Interviewer: The target is bacterial LL-diaminopimelate aminotransferase: MTQKGAEACYSPQGKKEIQTSIAYYMANASKIRDGLKKAGYEVFGGVNAPYIWLKTSDNLSSWDFFDKLLNKAQVVGTPGSGFGPAGEGYFRLSAFGKKEDVEEAIARITSL

The starting nanobody, numbered sequentially along its chain, is: AVQLQASGGGFVQPGGSLRLSCAASGFPVSKYDMGWFRQAPGKEREFVSYIIPGGDRTYYADSVKGRFTISRDNSKNTVYLQMNSLRAEDTATYYCAKFEGDGFLLLRDGNFYWGQGTQVTVSS

Co-folded model of the target and the binder:
């Protein structure tokens, strides 16, 4: 890949690509939110930024949920306890990335 | 410029040990998620080990748990993979990887900046 020059970022086409990327990532956020809700997770966010918060399953701590996702599904997110004690029992998933990866991650998470 | 230099590969008999090194430049390894991946001929690159910033949590693929240890020396800006009790199925090219920012969900090669690999061959 990568015949992209810096020029693509500053041209009218580059501006359209940036706006398309924002819409792309927010569509990913909708998929994560909807998929997790359908699977029974309590979810938050994903409206104004491409990050979805969930309350962890099975009373797992934020770090135990991190360990579960990483080891069982090779899915990476951010334990809420990393933001302080109030974040304990919460977990953040990023919607940045490819649609295909988002779809695959949702399938893996909801199959646990 | 970001650069990752993986080294320490070689030939080893089953049950042997090797230590891989990944010297990084252009960024501090202490501030990024770092990992090791491997690719056997004809297979997709797969996760081996992962270390988060701060160095207090490490994670391993099930196939290497108890045998491999990832570590980091911030003063040398270097990440290590100590590989013990090596098996034939550990034969692969091993890649040191830097997580490319915030925003990726899957541990696969498209979500990391990759250095050049180092070959590990485990054979009798």
């Amino acid at each position: 890949m990568t015949q992209k020059g810096a020029e693509a970022c500053y041209s009218p086409q580059g501006k359209k690509e940036i706006q398309t990327s924002i819409a792309y990532y927010m569509a990913n956020a909708s998929k994560i939110r909807d998929g997790l809700k359908k699977a029974g997770y309590e979810v938050f966010g994903g409206v104004n930024a491409p990050y979805i918060w969930l309350k962890t399953s099975d009373n797992l701590s934020s770090w135990d949920f991190f360990d579960k996702l990483l080891n069982k599904a090779q899915v990476v997110g951010t334990p809420g306890s990393g933001f302080g004690p109030a974040g304990e029992g919460y977990f953040r998933l990023s919607a940045f990335g490819k649609k295909e990866d988002v779809e695959e991650a949702i399938a893996r998470i909801t199959s646990l | 410029a970001v650069q990752l230099q993986a080294s320490g590969g070689g030939f080893v008999q089953p049950g042997g040990s090797l230590r891989l090194s990944c010297a990084a430049s252009g960024f501090p390894v202490s501030k990024y998620d770092m990992g090791w991946f491997r690719q056997a001929p004809g297979k997709e690159r797969e996760f081996v080990s992962y270390i988060i910033p701060g160095g207090d949590r490490t994670y391993y693929a099930d196939s290497v748990k108890g045998r491999f240890t990832i570590s980091r020396d911030n003063s040398k800006n270097t990440v290590y993979l100590q590989m013990n009790s090596l098996r034939a199925e550990d034969t692969a090219t091993y890649y040191c990887a830097k997580f490319e920012g915030d925003g990726f969900l899957l541990l696969r090669d498209g979500n990391f900046y990759w250095g050049q690999g180092t070959q590990v061959t485990v054979s009798s």

Designer: Every structure and outcome here comes from computer prediction, with nothing measured in an assay.

Interviewer: What does F104Y/L106I do in the binder's CDR3 loop?

Designer: F104 rests on target G97, and L106 on the target helix bearing D101, E104, A105 and R108. Computed binding goes down. The candidate has no reliable placement, so neither the added hydroxyl nor the shifted branch can be singled out.

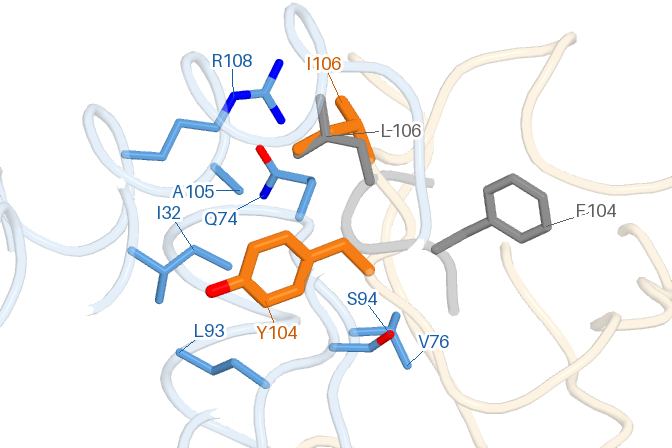
F104Y/L106I near target L93, S94 and A105, with old side chains gray, new ones orange and target residues blue. Here and below, any dashes link polar atoms that lie close in one sampled model; only those that persist from model to model count as bonds in the text.

Interviewer: And F99R/L106V, again from the start?

Designer: F99, in CDR3, has no lasting contact, while L106 lies on that helix. The pair is predicted to be advantageous and becomes the current lead. R99 grazes target V76, and V106 keeps target D101, E104 and A105. A shorter hydrophobic side chain may fit the helix better, though either change could be responsible.

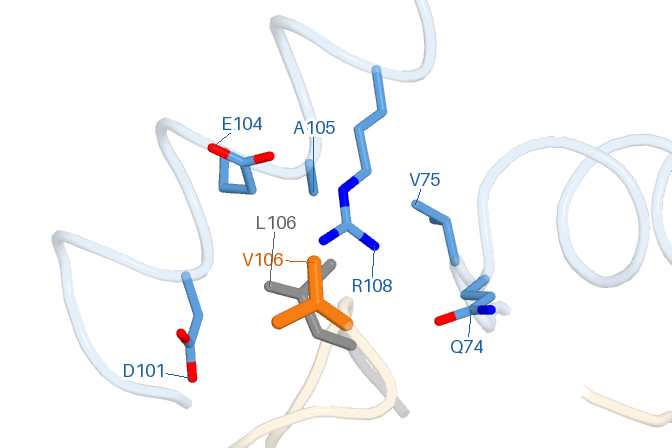
L106V beside target D101, E104, A105 and R108.

Interviewer: What about L107R/D109L?

Designer: L107 nestles against target L70, Q74 and V76, with a backbone hydrogen bond to Q74. Binder D109 has no regular partner. Predicted affinity falls, and the pose is uncertain. Arginine may be a poor match for that largely nonpolar patch.

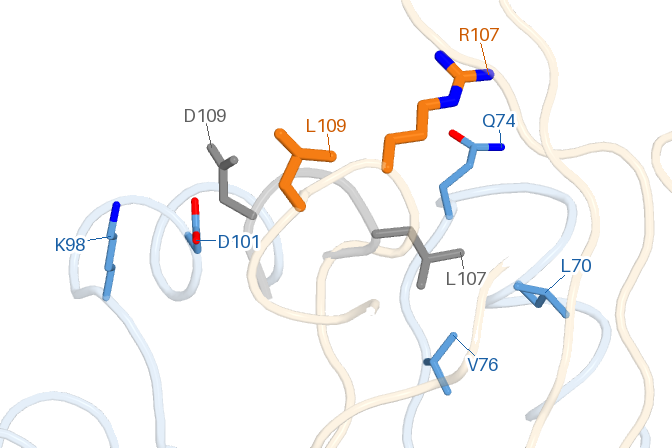
L107R/D109L with target L70, Q74, V76, K98 and D101.

Interviewer: How does I52L/L107Y fare?

Designer: I52, in CDR2, touches target W63 and F66, and L107 occupies the patch just described. This candidate is predicted to bind more weakly. L52 keeps both neighbors, but Y107 leaves target L70 and V76 and hydrogen-bonds to target R108. Despite new packing by binder F47 and Y50, the salt bridge and hydrogen bond to target D67 vanish, suggesting an unfavorable shift of the binder.

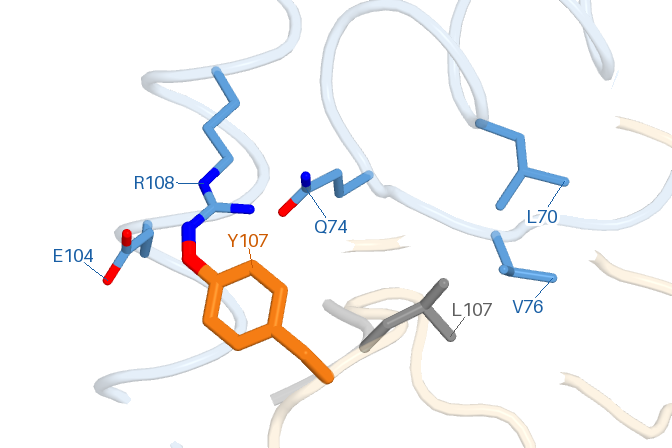
L107Y among target L70, Q74, V76 and R108.

Interviewer: What happens with Y50H/Y59H in CDR2?

Designer: Y50 touches target L70. Y59 covers target F66, D67, L70 and N71 and hydrogen-bonds to D67. Computed binding goes down sharply, with no dependable pose. The smaller, more polar histidines probably cover this helix less well.

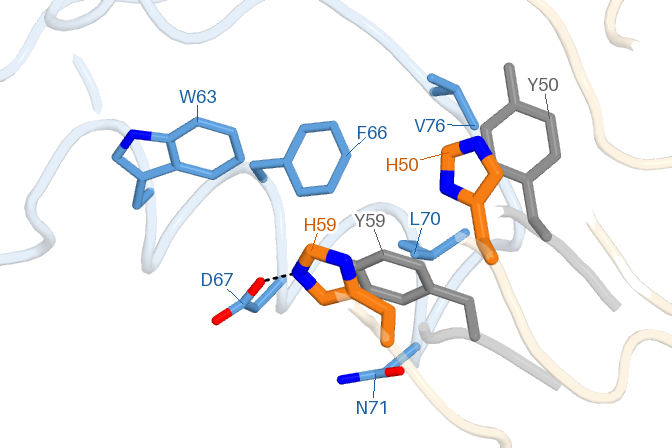
Y50H/Y59H facing target F66, D67, L70 and N71.

Interviewer: And R57G/D109G?

Designer: R57, in CDR2, lies against target W63 and forms a salt bridge with D67, while binder D109 has no steady contact. The pair is predicted to be severely damaging. No clear pose emerges, but glycine cannot supply either arginine contact and may also loosen the loops.

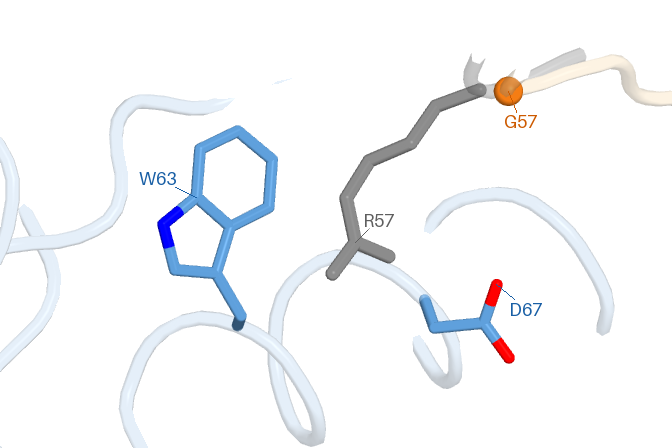
R57G beside target W63 and D67.

Interviewer: What comes of V106W/R108S?

Designer: V106 sits on target D101, E104 and A105. Binder R108 pairs with target D101 but lies near the target's own R108, a like charge. Predicted affinity falls. W106 only brushes target Q74 and V75, S108 hydrogen-bonds to D101, and binder F47 gains target L70. Tryptophan seems too bulky for valine's place, which could mask any benefit from the serine.

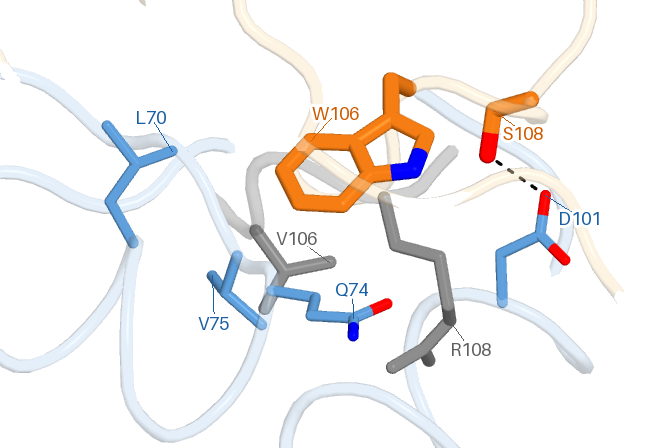
V106W/R108S near target Q74, V75 and D101, with the old binder laid onto the new pose.

Interviewer: How about L105V/L107H?

Designer: L105 reaches target I32, L93, S94, V102 and A105, and its backbone bonds to V76. L107 covers target L70, Q74 and V76. The changes are predicted to destabilize the complex. Lost hydrophobic packing is plausible, but the pose is too uncertain to show it.

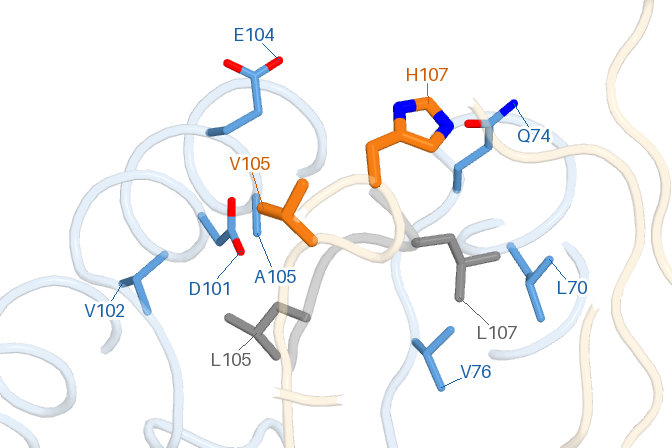
L105V/L107H laid onto the earlier design's pose, near target L70, V76, V102 and A105.

Interviewer: And L105T/D109S?

Designer: L105 has those same contacts, and D109 still has no steady one. Computed binding goes up, making this the current lead. T105 keeps only the backbone bond to target V76. However, binder D102 gains a hydrogen bond to target S94, and binder F104 gains a backbone bond to S94 and packing against target I109. The loop appears to resettle, perhaps letting F104 use the room leucine vacates, though neither change is tested alone.

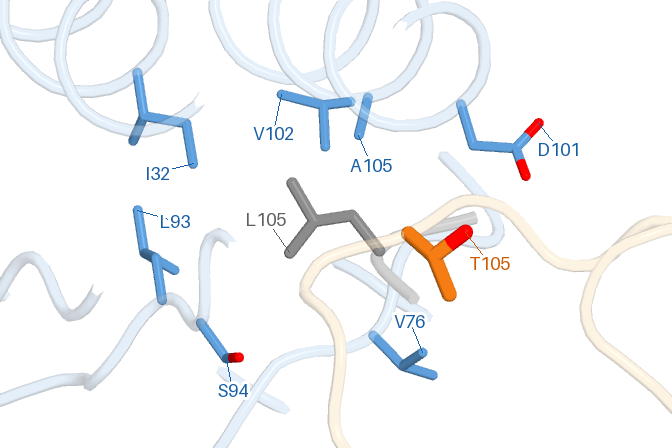
L105T among target I32, V76, L93, S94 and A105.

Interviewer: What does D102Y/L107Y do?

Designer: D102 forms a salt bridge with target R92 and a hydrogen bond with S94, while L107 holds its patch around target L70. Predicted affinity falls steeply, and the binder has no trustworthy placement. Tyrosine cannot replace aspartate's charge, and its ring may fit poorly at 107.

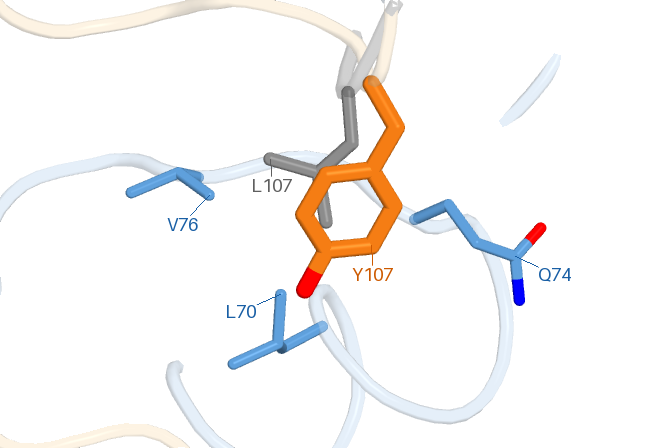
L107Y beside target L70, Q74 and V76.

Interviewer: What about V106S/G110F?

Designer: V106 now touches target E104, A105 and R108, and G110 has no consistent partner. The candidate is predicted to bind far more weakly. S106 retains only target R108, and F110 skims target K98 and D101. Binder R108 gains a salt bridge to target E104 and binder S109 meets D101, apparently too little to offset lost helix packing or lost glycine flexibility.

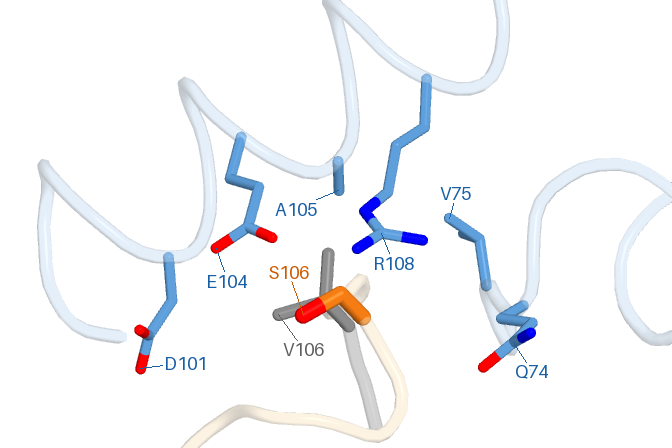
V106S near target E104, A105 and R108.

Interviewer: And Y50W/G103E?

Designer: Y50 contacts target L70 and V76, while G103 lightly touches target V76, S94 and F96. The pair is predicted to destabilize the complex greatly. W50 keeps only L70. E103 meets S94 and forms a salt bridge with target R92, but binder D102 loses its own, and binder R57 and Y59 lose their bonds to target D67. Some packing is added elsewhere, yet the lost polar contacts seem to matter more.

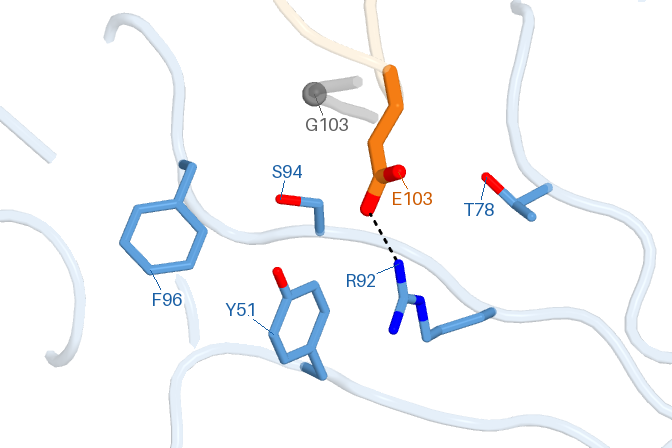
G103E with target R92, S94 and F96.

Interviewer: How does P28T/R108G fare?

Designer: P28, in CDR1, makes no sustained contact. Binder R108 still pairs with target D101 close to target R108. Predicted affinity rises, and this becomes the current lead. Neither new residue holds onto the target, but binder S109 now rests on D101 and the G110 backbone hydrogen-bonds to it. Relieved repulsion and a freer turn may explain this, though a contribution from T28 cannot be excluded.

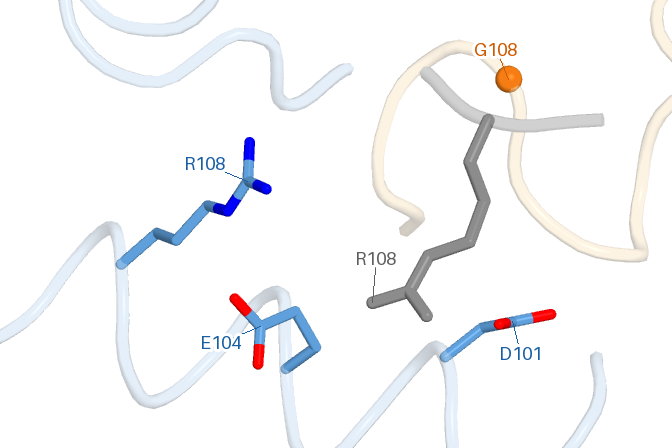
Binder change R108G near target D101, E104 and R108.

Interviewer: What happens with R57Y/G110Y?

Designer: R57 engages target W63 and D67, and G110 has that backbone bond to target D101. Computed binding goes down a long way, leaving the pose unresolved. Tyrosine cannot make the salt bridge, and a ring at 110 may distort the turn.

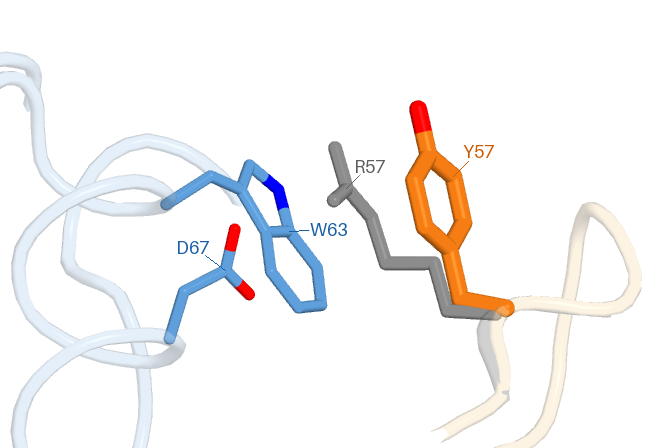
R57Y laid onto the earlier design's pose, beside target W63 and D67.

Interviewer: And R57S/S109A?

Designer: R57 has the same partners, and S109 leans on target D101. This is predicted to be highly damaging, with no convincing pose. Every candidate replacing R57 fares much worse, which suggests its charge and reach matter, although each carries a second change.

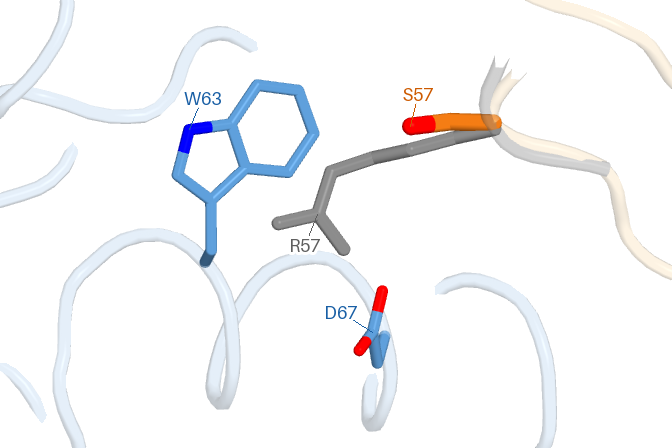
R57S laid onto the earlier design's pose, near target W63 and D67.

Interviewer: What comes of R99Y/S109D?

Designer: R99 now lies against target V76, and S109 against target D101. Predicted affinity falls heavily. The new contacts cannot be read reliably, but aspartate may be repelled by D101, and tyrosine may fit poorly beside V76.

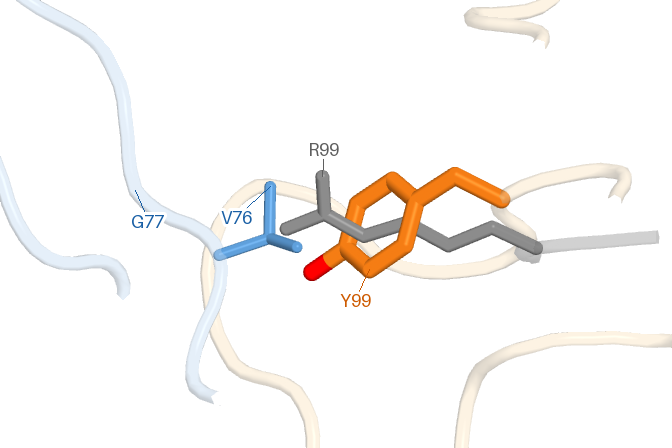
R99Y beside target V76 and G77.

Interviewer: How about S109H/G110K?

Designer: Both old residues meet target D101, S109 by packing and G110 through its backbone. The candidate is predicted to bind much more weakly. H109 touches and hydrogen-bonds to D101, while K110 loses the backbone bond and only grazes target K98 and D101. As with the aromatic replacements at 110, the turn may need glycine's flexibility.

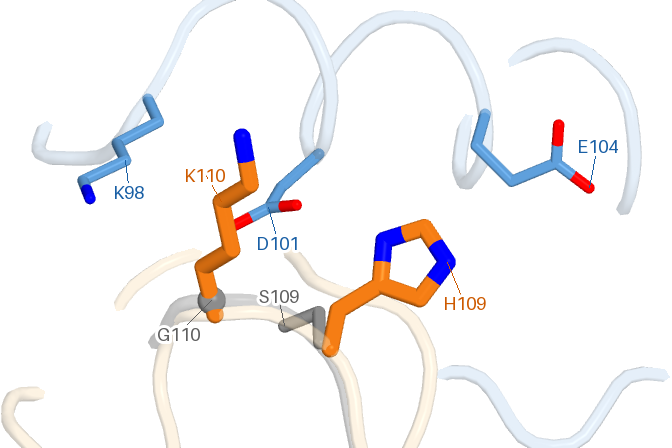
S109H/G110K with target K98, D101 and E104.

Interviewer: And G103T/F104I?

Designer: G103 skims target V76, S94 and F96. F104 sits among target I32, V75, L93, A105, I106 and I109, with a backbone bond to S94. The pair is predicted to be tolerated, with computed binding about level, so the current lead stays. T103 meets target F96 and G97 and hydrogen-bonds to the F96 backbone. I104 keeps the S94 bond but loses target I32 and I106, and binder S109 and G110 release D101. Gains and losses plausibly cancel.

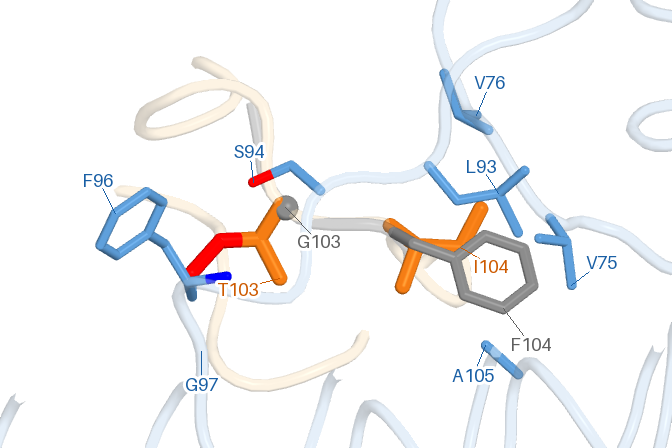
G103T/F104I among target V75, L93, S94, F96 and G97.

Interviewer: Which design is best overall?

Designer: The one carrying P28T/F99R/L105T/L106V/R108G/D109S. It is predicted to bind far more tightly than the start, with moderate confidence in the modelled interface. Its sequence is: AVQLQASGGGFVQPGGSLRLSCAASGFTVSKYDMGWFRQAPGKEREFVSYIIPGGDRTYYADSVKGRFTISRDNSKNTVYLQMNSLRAEDTATYYCAKREGDGFTVLGSGNFYWGQGTQVTVSS

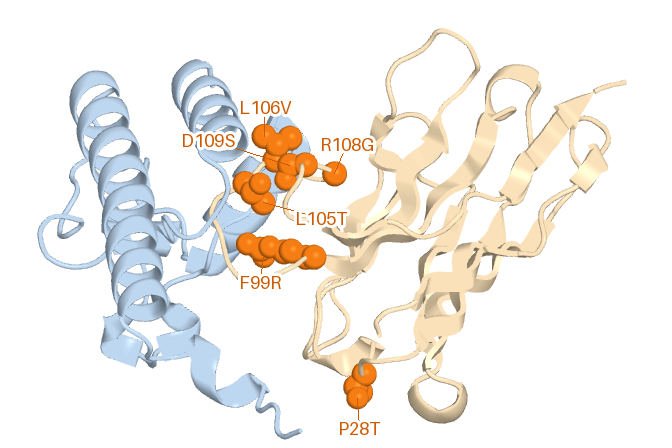
The final complex, with the target pale blue, the binder pale orange and side chains that differ from the start as orange spheres.

Interviewer: What does this target want from a binder?

Designer: The predictions favor two gripping regions. On the target helix around W63 to L70, they favor a long positive side chain at binder 57 and tyrosine at 59, both bonding to target D67. Hydrophobic packing from binder I52, Y50 and framework F47 surrounds them.

In CDR3, they favor an acid at 102 for target R92 and S94, and a hydrophobic residue at 104, phenylalanine or possibly isoleucine, for the pocket around target V75, L93 and I109. Compact valine suits 106, and leucine at 107 covers target L70 and V76, the latter shared with binder R99. Backbone bonds from 104, 105 and 107 fasten the loop to target S94, V76 and Q74, with threonine sufficient at 105. A small, flexible glycine-serine-glycine stretch at 108 to 110 fits beside target D101.

They disfavor losing the bonds to target D67, putting very bulky or small polar residues at binder 106, charged or aromatic ones at 107, an acid at 109, or large ones at 110. Because the changes all come in pairs, each preference at a single position remains an inference.